Client: The target is a toxin from Aurantimonas sp. 22II-16-19i, possibly just one domain of it: MKIAWSDEKDAILKQQYGFGFDRVVVALSAERLLDERAHPNRVRYPHQYQWIVEIDGYAWVVPFVRRADGVFFKTMYPSRKATKHYLESRK

The starting antibody Fv, numbered sequentially along each chain, is: VH: EVQLVESGGGLVQPGGSLRLSCAASGYTSIILVIHWVRQAPGKGLEWVARVNDLINQTSYNQKFKGRFTLSVDNSKNTAYLQMNSLRAEDTAVYYCARNAPRWWGQGTLVTVSS VL: DIQMTQSPSSLSASVGDRVTITCRSSQSILGSDGKNYLHWYQQKPGKAPKLLIYTASRLQSGVPSRFSGSGSGTDFTLTISSLQPEDFATYFCSQSYSEPTTFGQGTKVEIK

Folding the sequences together gives this model.
Amino acid sequence: MKIAWSDEKDAILKQQYGFGFDRVVVALSAERLLDERAHPNRVRYPHQYQWIVEIDGYAWVVPFVRRADGVFFKTMYPSRKATKHYLESRK
Amino acid sequence: EVQLVESGGGLVQPGGSLRLSCAASGYTSIILVIHWVRQAPGKGLEWVARVNDLINQTSYNQKFKGRFTLSVDNSKNTAYLQMNSLRAEDTAVYYCARNAPRWWGQGTLVTVSS
Amino acid sequence: DIQMTQSPSSLSASVGDRVTITCRSSQSILGSDGKNYLHWYQQKPGKAPKLLIYTASRLQSGVPSRFSGSGSGTDFTLTISSLQPEDFATYFCSQSYSEPTTFGQGTKVEIK
Repeated sequence: MKIAWSDEKDAILKQQYGFGFDRVVVALSAERLLDERAHPNRVRYPHQYQWIVEIDGYAWVVPFVRRADGVFFKTMYPSRKATKHYLESRK
Repeated sequence: EVQLVESGGGLVQPGGSLRLSCAASGYTSIILVIHWVRQAPGKGLEWVARVNDLINQTSYNQKFKGRFTLSVDNSKNTAYLQMNSLRAEDTAVYYCARNAPRWWGQGTLVTVSS
Repeated sequence: DIQMTQSPSSLSASVGDRVTITCRSSQSILGSDGKNYLHWYQQKPGKAPKLLIYTASRLQSGVPSRFSGSGSGTDFTLTISSLQPEDFATYFCSQSYSEPTTFGQGTKVEIK
């Protein structure tokens, strides 16, 4: 499958977080997909889906769109709510 | 939410071939990493193969290397397990499972008997 | 290959009992990332396996909190704190540290 993203967005993410979309590919290849869902804002983003992915012990939300031959990553952001829900094993 | 449906099982004679299908469905029906795991009647689980469609990497349990081939068709969101030179000991329910494995299909039965 | 050995092979318990199942790997499955690549599955007759616990101690989404996992390296434990009628099943451990992925022989839990 082909995985694509905006090089401009990737550069912004690398500046903001110290890493970009290539880390998502590494995490997915290491089978660290925690969940999948339709984008919660179906009105604004009717064709977007989200992967919830573990990176460095933290859960990241990765909105993407489907293409005929793969996916296009729109952005990525860490989620404290998802980290608590998926990754905290206590209680 | 993610659903995997196996198909293509059935009765086949020793030496025969079958192609199993694992169709991903639901709103994110994208194949990422698929495992095939089998279970002979009344027995435990045995890992067969894994495809990582993100990096085009396939791994096989060496027990099956050369007889079984795993592939993916992303236009159909389907993984295939081509099984050749089947033997009686290949009789099992074959499951596909996504990631880890984290999510499992319900299995398809392959019976290899004269 | 990494061999996974479960104990006991079967057990009978009453509803409300605390149940403990152990799993031992033939070599360490603790990764350099500090994670134990040990997973627990539940399988009911005629059904596919269901993931309960991954990486030794993390609860899969949707799994009741009465299930917990512990251990590190080579010795791991699945605990059901208060056995329920729907917990009648066979339980398997697995390792994903090294290919081939391997599974324990299973522990059948029967409710008396």

Consultant: Every structure and binding effect here is computed rather than measured.

Client: The first trial changes heavy-chain asparagine 52 to leucine, heavy-chain aspartate 53 to tryptophan and light-chain serine 61 to asparagine. Asn52 hydrogen-bonds to the backbone of target Ser29, Asp53 grazes target Met1, and Ser61 grazes target His85 and Tyr86. Would these mutations make the binder better?

Consultant: Probably not; it looks far worse than the start. No reliable binding arrangement emerges. Leucine's side chain cannot hydrogen-bond, which may matter, but the three mutations can't be judged separately.

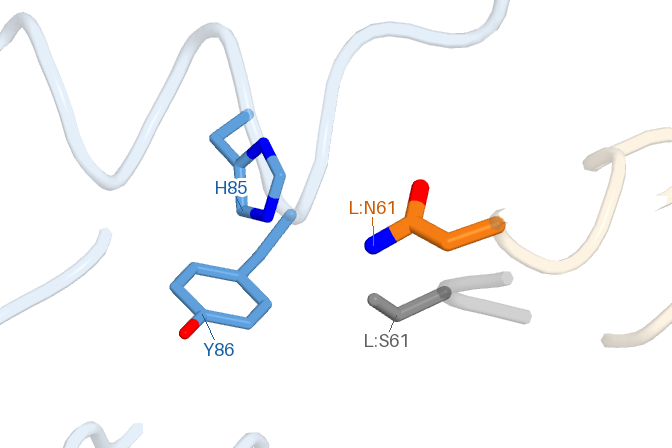
Light-chain serine 61 to asparagine near target His85 and Tyr86, with the old side chain gray, the new one orange and target residues blue. Throughout, dashed lines are the polar contacts of just the one model drawn; some don't hold up in repeat predictions, and the text doesn't count them.

Client: Heavy-chain Thr28, in CDR-H1, hydrogen-bonds to target Glu36 and lies against it and Tyr49. Would threonine 28 to asparagine likely compromise the binder's hold?

Consultant: Unlikely; the predicted hold stays about the same, so the starting design remains. Asn28 leaves Tyr49 but keeps the Glu36 bond, suggesting that another small polar side chain can do this job.

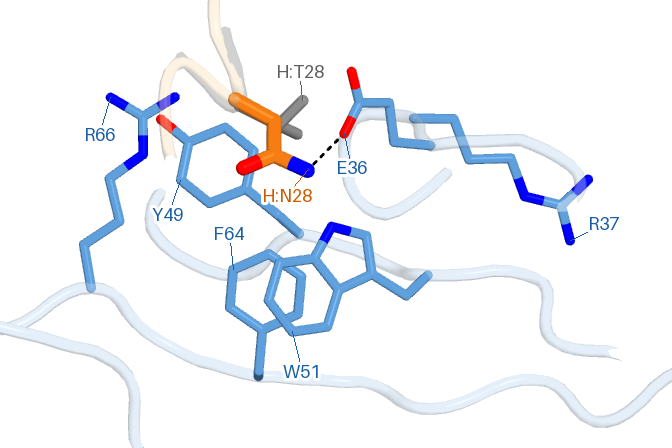
Heavy-chain threonine 28 to asparagine, with target Glu36, Tyr49 and Arg66.

Client: Next come heavy-chain alanine 100 to aspartate, light-chain tyrosine 37 to aspartate and light-chain tyrosine 54 to phenylalanine. Ala100's backbone hydrogen-bonds to target Glu31, Tyr37 bonds to target Arg32, and Tyr54 touches target Leu34 and bonds to the Tyr86 backbone. Is this bad news for binding?

Consultant: No, good news: predicted binding rises, and all three carry forward. Asp37 forms a salt bridge with Arg32, while Phe54 trades its hydrogen bond for a place against both Leu34 and Leu87 of the target. Asp100 keeps the backbone bond but puts a negative charge near Glu31. The light-chain changes may outweigh that repulsion, though none is tested alone.

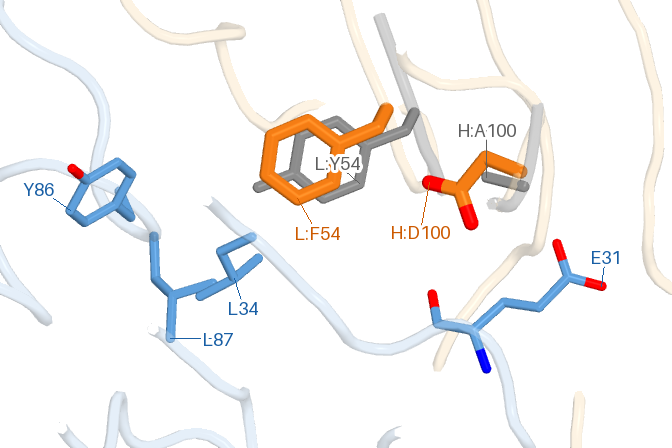
Light-chain tyrosine 54 to phenylalanine and heavy-chain alanine 100 to aspartate, with target Glu31, Leu34, Tyr86 and Leu87.

Client: Heavy-chain Gly26 has no lasting contact, and Tyr27 rests on target Arg37, Ala38 and Tyr49. With glycine 26 to tyrosine and tyrosine 27 to isoleucine, does the variant lose affinity?

Consultant: No, it is predicted to gain affinity, and becomes the best design so far. Ile27 keeps those neighbors, and both new residues touch target Glu36. Together they may fit CDR-H1 more snugly against this patch.

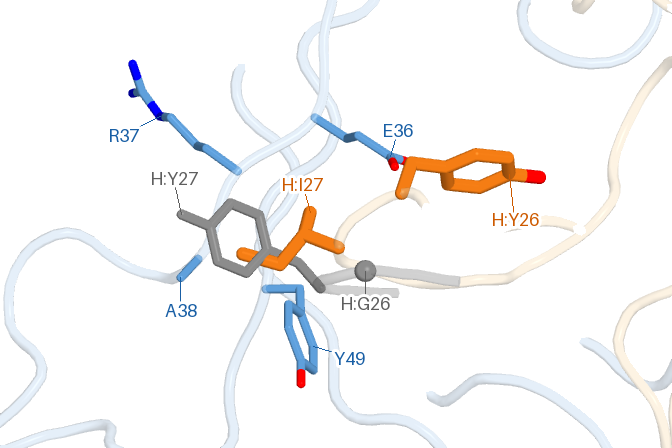
Heavy-chain glycine 26 to tyrosine and tyrosine 27 to isoleucine, with target Glu36, Arg37, Ala38 and Tyr49.

Client: Heavy-chain Thr28 still meets target Glu36 and Tyr49, and its backbone now bonds to target Arg66. Would threonine 28 to leucine make the binder better?

Consultant: Probably not; it looks much worse. Leu28 keeps only Tyr49, and heavy-chain Tyr26 and Ile27 also come off Glu36. A larger, nonpolar side chain seems to break the polar links and displace the loop.

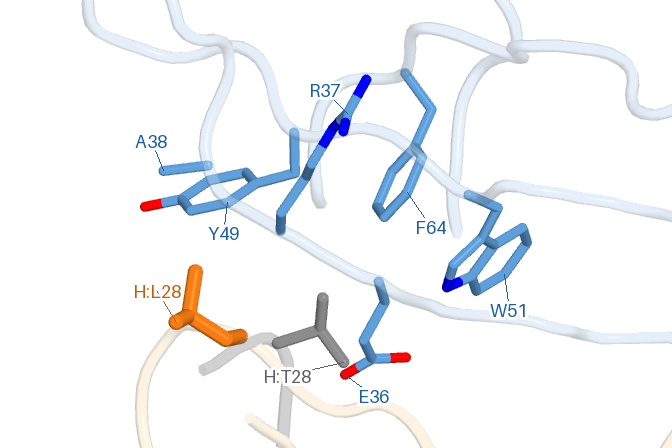
Heavy-chain threonine 28 to leucine, with target Glu36, Ala38 and Tyr49.

Client: In CDR-H2, heavy-chain Asn52 sits against target Ser29 and bonds to its backbone. Would asparagine 52 to aspartate likely compromise the hold?

Consultant: Yes, severely, according to the prediction. The antibody docks differently, with Asp52 forming a salt bridge to target Arg37. Aspartate has nearly the same shape but is charged and cannot donate a hydrogen bond, which probably makes it a poor partner for Ser29.

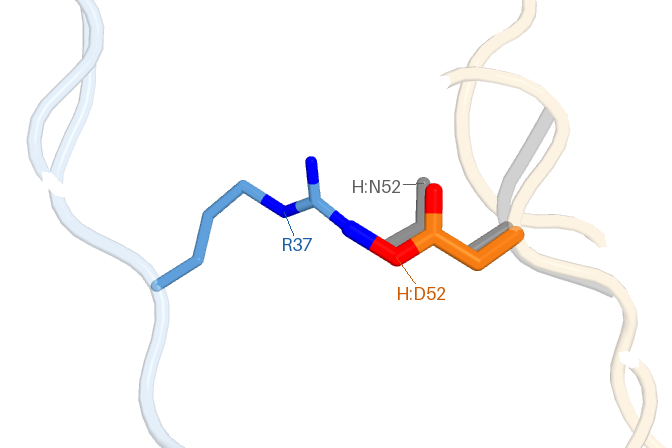
Heavy-chain asparagine 52 to aspartate with target Arg37, the old binder overlaid on the new pose.

Client: Take heavy-chain threonine 28 to glutamine with heavy-chain leucine 32 to valine. Thr28 contacts target Glu36, Tyr49 and Arg66, and Leu32 touches target Met1 and Trp51. Is the pair bad news for binding?

Consultant: Yes, predicted binding suffers greatly. Val32 keeps both neighbors, while Gln28 keeps only Tyr49, just as leucine did. Glutamine may be too long here despite being polar, although valine could share the blame.

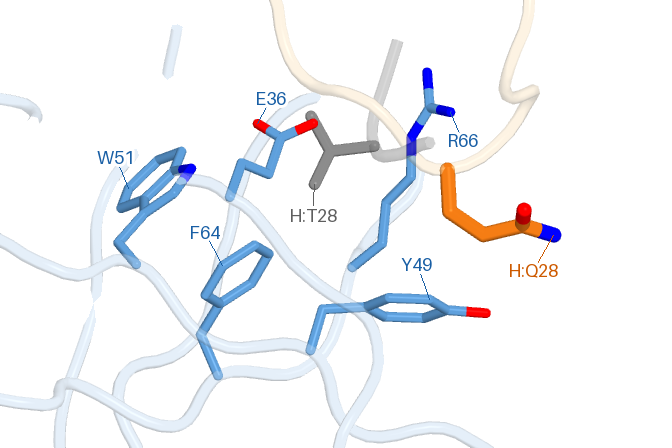
Heavy-chain threonine 28 to glutamine, with target Glu36, Tyr49 and Arg66.

Client: Now heavy-chain isoleucine 30 to alanine, heavy-chain leucine 32 to tyrosine and light-chain arginine 58 to proline. Ile30 nestles among target Met1, Trp51, Phe64 and Arg66, with Leu32 on the first two. Arg58 pairs with target Glu54 and both touches and bonds to Leu87. Does this variant lose affinity?

Consultant: Yes, a large loss is expected. Ala30 reaches only Met1, and Pro58 touches Leu87 but gives up the salt bridge and hydrogen bond. Tyr32 adds target Leu28 and Leu33, apparently without making up for that, but the individual effects are unknown.

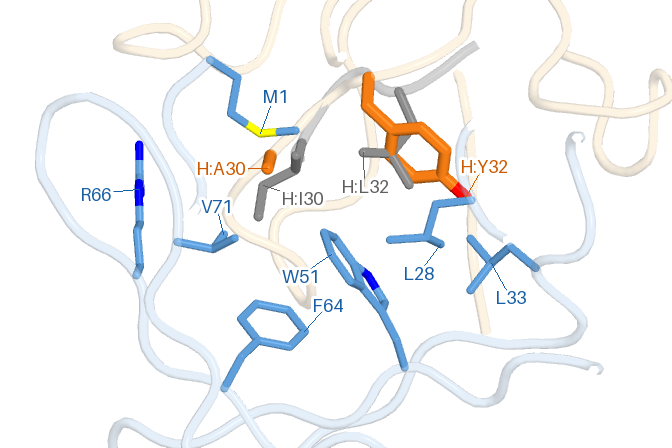
Heavy-chain isoleucine 30 to alanine and leucine 32 to tyrosine, with target Met1, Leu28, Leu33, Trp51 and Phe64.

Client: Heavy-chain Pro101, in CDR-H3, makes no consistent contact with the target. Would proline 101 to leucine make the binder better?

Consultant: Probably, yes, and it becomes the best design so far. Leu101 makes no consistent contact either, so its own contacts don't explain the gain. Light-chain Ser57 newly engages target Ser89, Arg90 and Lys91; perhaps releasing proline's backbone constraint lets the antibody settle differently.

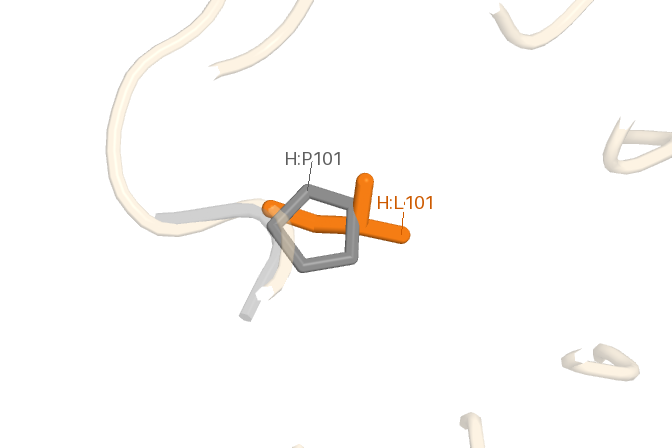
Heavy-chain proline 101 to leucine, with no target residue near enough to draw.

Client: Heavy-chain Asn52 now bonds to both the backbone and side chain of target Ser29. Would asparagine 52 to phenylalanine likely compromise the hold?

Consultant: Yes, the modelled hold is far weaker. Phe52 leans on target Leu28 and Ser29 without hydrogen-bonding, and heavy-chain Leu54 loses Ser29. The ring probably crowds a spot suited to a small amide.

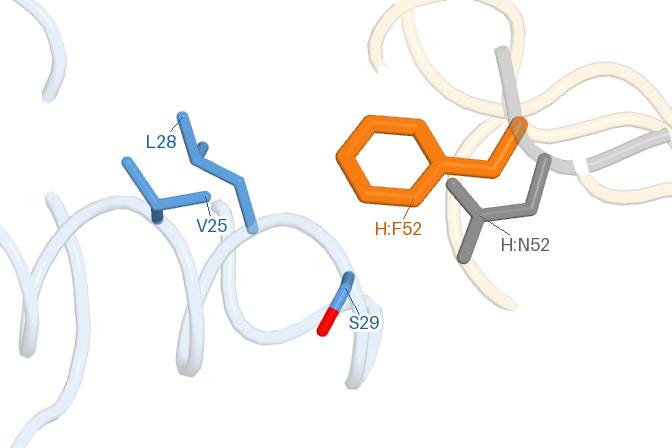
Heavy-chain asparagine 52 to phenylalanine, with target Val25, Leu28 and Ser29.

Client: Suppose that same replacement of the Ser29-bonding asparagine comes with heavy-chain serine 29 to glycine. That heavy-chain serine only brushes target Arg66. Is this bad news for binding?

Consultant: Yes, predicted binding falls below the best design so far, though less steeply. Gly29 still brushes Arg66, and Phe52 lies on target Ser29 and Glu31. Glycine's flexibility may soften the damage, but the hydrogen bonds remain missing.

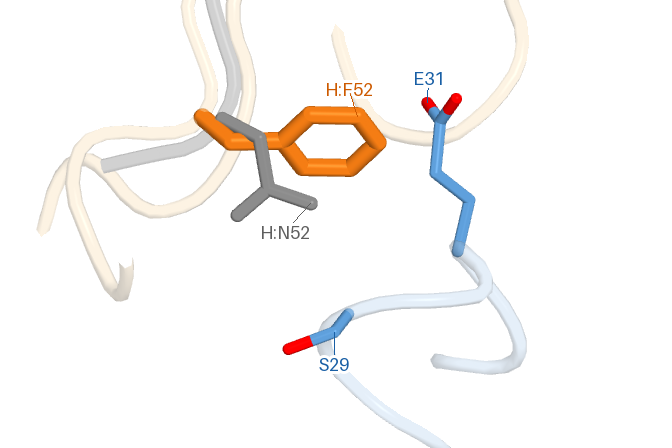
Heavy-chain asparagine 52 to phenylalanine in the double mutant, with target Ser29 and Glu31.

Client: What about heavy-chain asparagine 52 to tyrosine, again replacing the partner of target Ser29? Does that variant lose affinity?

Consultant: Yes, predicted affinity drops sharply. Tyr52 presses against target Ser29 and Glu31, but its hydroxyl restores neither bond, presumably because it sits too far out on the ring.

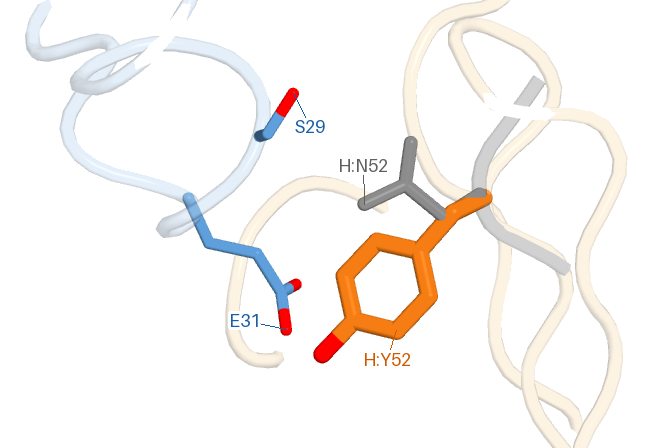
Heavy-chain asparagine 52 to tyrosine, with target Ser29 and Glu31.

Client: This trial changes heavy-chain threonine 28 to histidine, arginine 50 to phenylalanine and isoleucine 55 to glutamine. Thr28 now touches only target Tyr49, while Arg50 skims target Glu31 and Ile55 skims target Ser29. Would that make the binder better?

Consultant: Probably not; it looks worse. His28 adds target Glu36, Gln55 settles against Ser29, and Phe50 has no lasting contact. Light-chain Asp37 loses its salt bridge to target Arg32, a possible cost that can't be traced to one mutation.

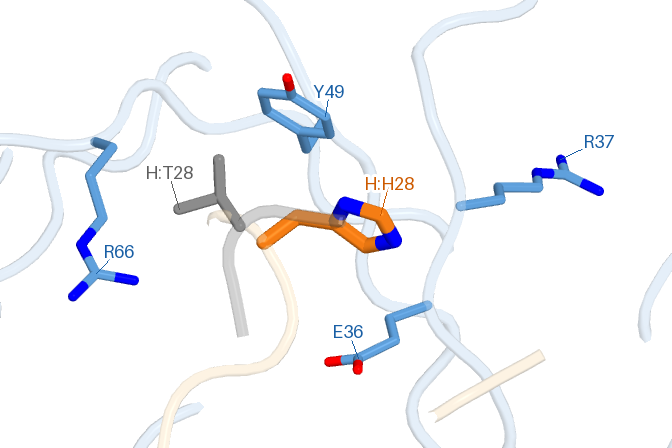
Heavy-chain threonine 28 to histidine, with target Glu36, Tyr49 and Arg66.

Client: Heavy-chain Ile31 is largely clear of the target, while heavy-chain Trp103 covers target Leu33, Leu34 and Asp35. Would isoleucine 31 to valine with tryptophan 103 to leucine likely compromise the hold?

Consultant: Yes, the predicted hold weakens. Neither new residue stays in contact, and heavy-chain Arg102 slips off Leu34. Leucine probably cannot span what the broad tryptophan ring covers, although a contribution from valine isn't excluded.

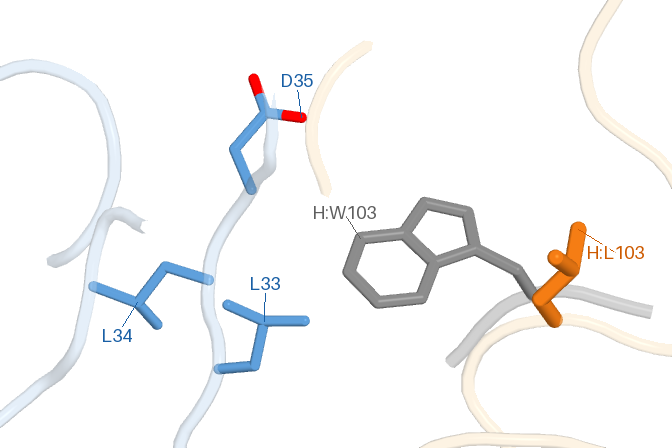
Heavy-chain tryptophan 103 to leucine, with target Leu33, Leu34 and Asp35.

Client: Consider heavy-chain serine 29 to arginine, heavy-chain asparagine 52 to histidine and light-chain phenylalanine 54 to leucine. The serine brushes target Arg66, Asn52 bonds to target Ser29, and Phe54 rests on target Leu34 and Leu87. Is that bad news for binding?

Consultant: Yes, computed binding suffers badly. Arg29 only grazes target Glu36 and Arg66, and His52 keeps the backbone bond but not the side-chain one. Leu54 loses both target leucines, and heavy-chain Arg102 and Trp103 shed contacts nearby. Loosening that hydrophobic patch may explain part of the combined loss.

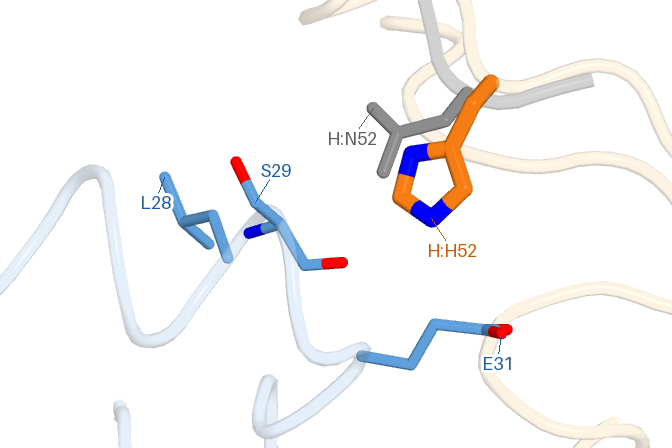
Heavy-chain asparagine 52 to histidine, with target Leu28, Ser29 and Glu31.

Client: Heavy-chain Thr28 touches target Tyr49, and light-chain Arg58 pairs with target Glu54 and touches Leu87. With threonine 28 to serine and arginine 58 to lysine, does the variant lose affinity?

Consultant: No, predicted affinity is roughly preserved, and the best design so far stays. Ser28 keeps Tyr49 and bonds to target Glu36 and Arg66. Lys58 loses the salt bridge but bonds to target Ser89 and the Leu87 backbone, so gains and losses may cancel.

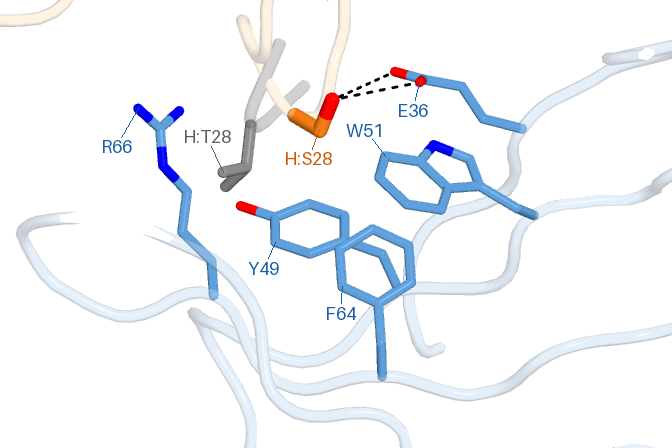
Heavy-chain threonine 28 to serine, with target Glu36, Tyr49 and Arg66.

Client: Which design is best overall?

Consultant: The one carrying heavy-chain Tyr26, Ile27, Asp100 and Leu101 with light-chain Asp37 and Phe54. It is predicted to bind far better than the start, with a confidently modelled interface: VH: EVQLVESGGGLVQPGGSLRLSCAASYITSIILVIHWVRQAPGKGLEWVARVNDLINQTSYNQKFKGRFTLSVDNSKNTAYLQMNSLRAEDTAVYYCARNDLRWWGQGTLVTVSS VL: DIQMTQSPSSLSASVGDRVTITCRSSQSILGSDGKNDLHWYQQKPGKAPKLLIFTASRLQSGVPSRFSGSGSGTDFTLTISSLQPEDFATYFCSQSYSEPTTFGQGTKVEIK

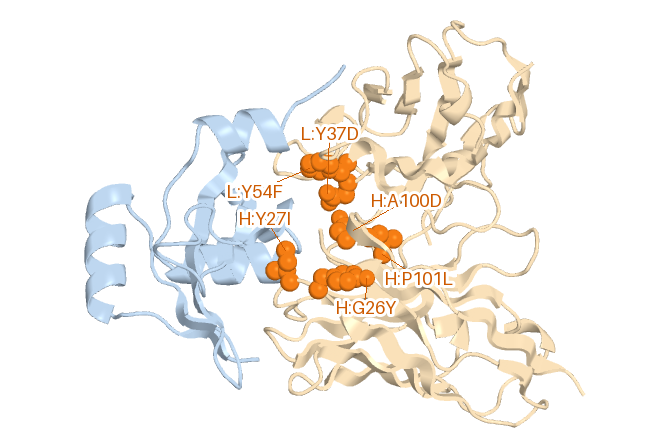
The final complex, with the target pale blue, the binder pale orange and side chains differing from the start as orange spheres.

Client: What does this target want from a binder?

Consultant: The predictions favor asparagine at heavy-chain 52, hydrogen-bonding to target Ser29, and a small polar residue at heavy-chain 28, near target Glu36 and Tyr49. They also favor leucine over proline at heavy-chain 101.

Less certainly, since these positions change only in groups, they favor hydrophobic bulk: heavy-chain Ile30 against target Trp51 and Phe64, heavy-chain Trp103 over target Leu33 to Asp35, and light-chain Phe54 between target Leu34 and Leu87. The best model also pairs opposite charges, with light-chain Asp37 at target Arg32, light-chain Arg58 at target Glu54 and heavy-chain Arg98 at target Glu36.

They argue against aspartate or large rings at heavy-chain 52, against leucine and probably glutamine at heavy-chain 28, and against shrinking those hydrophobic anchors.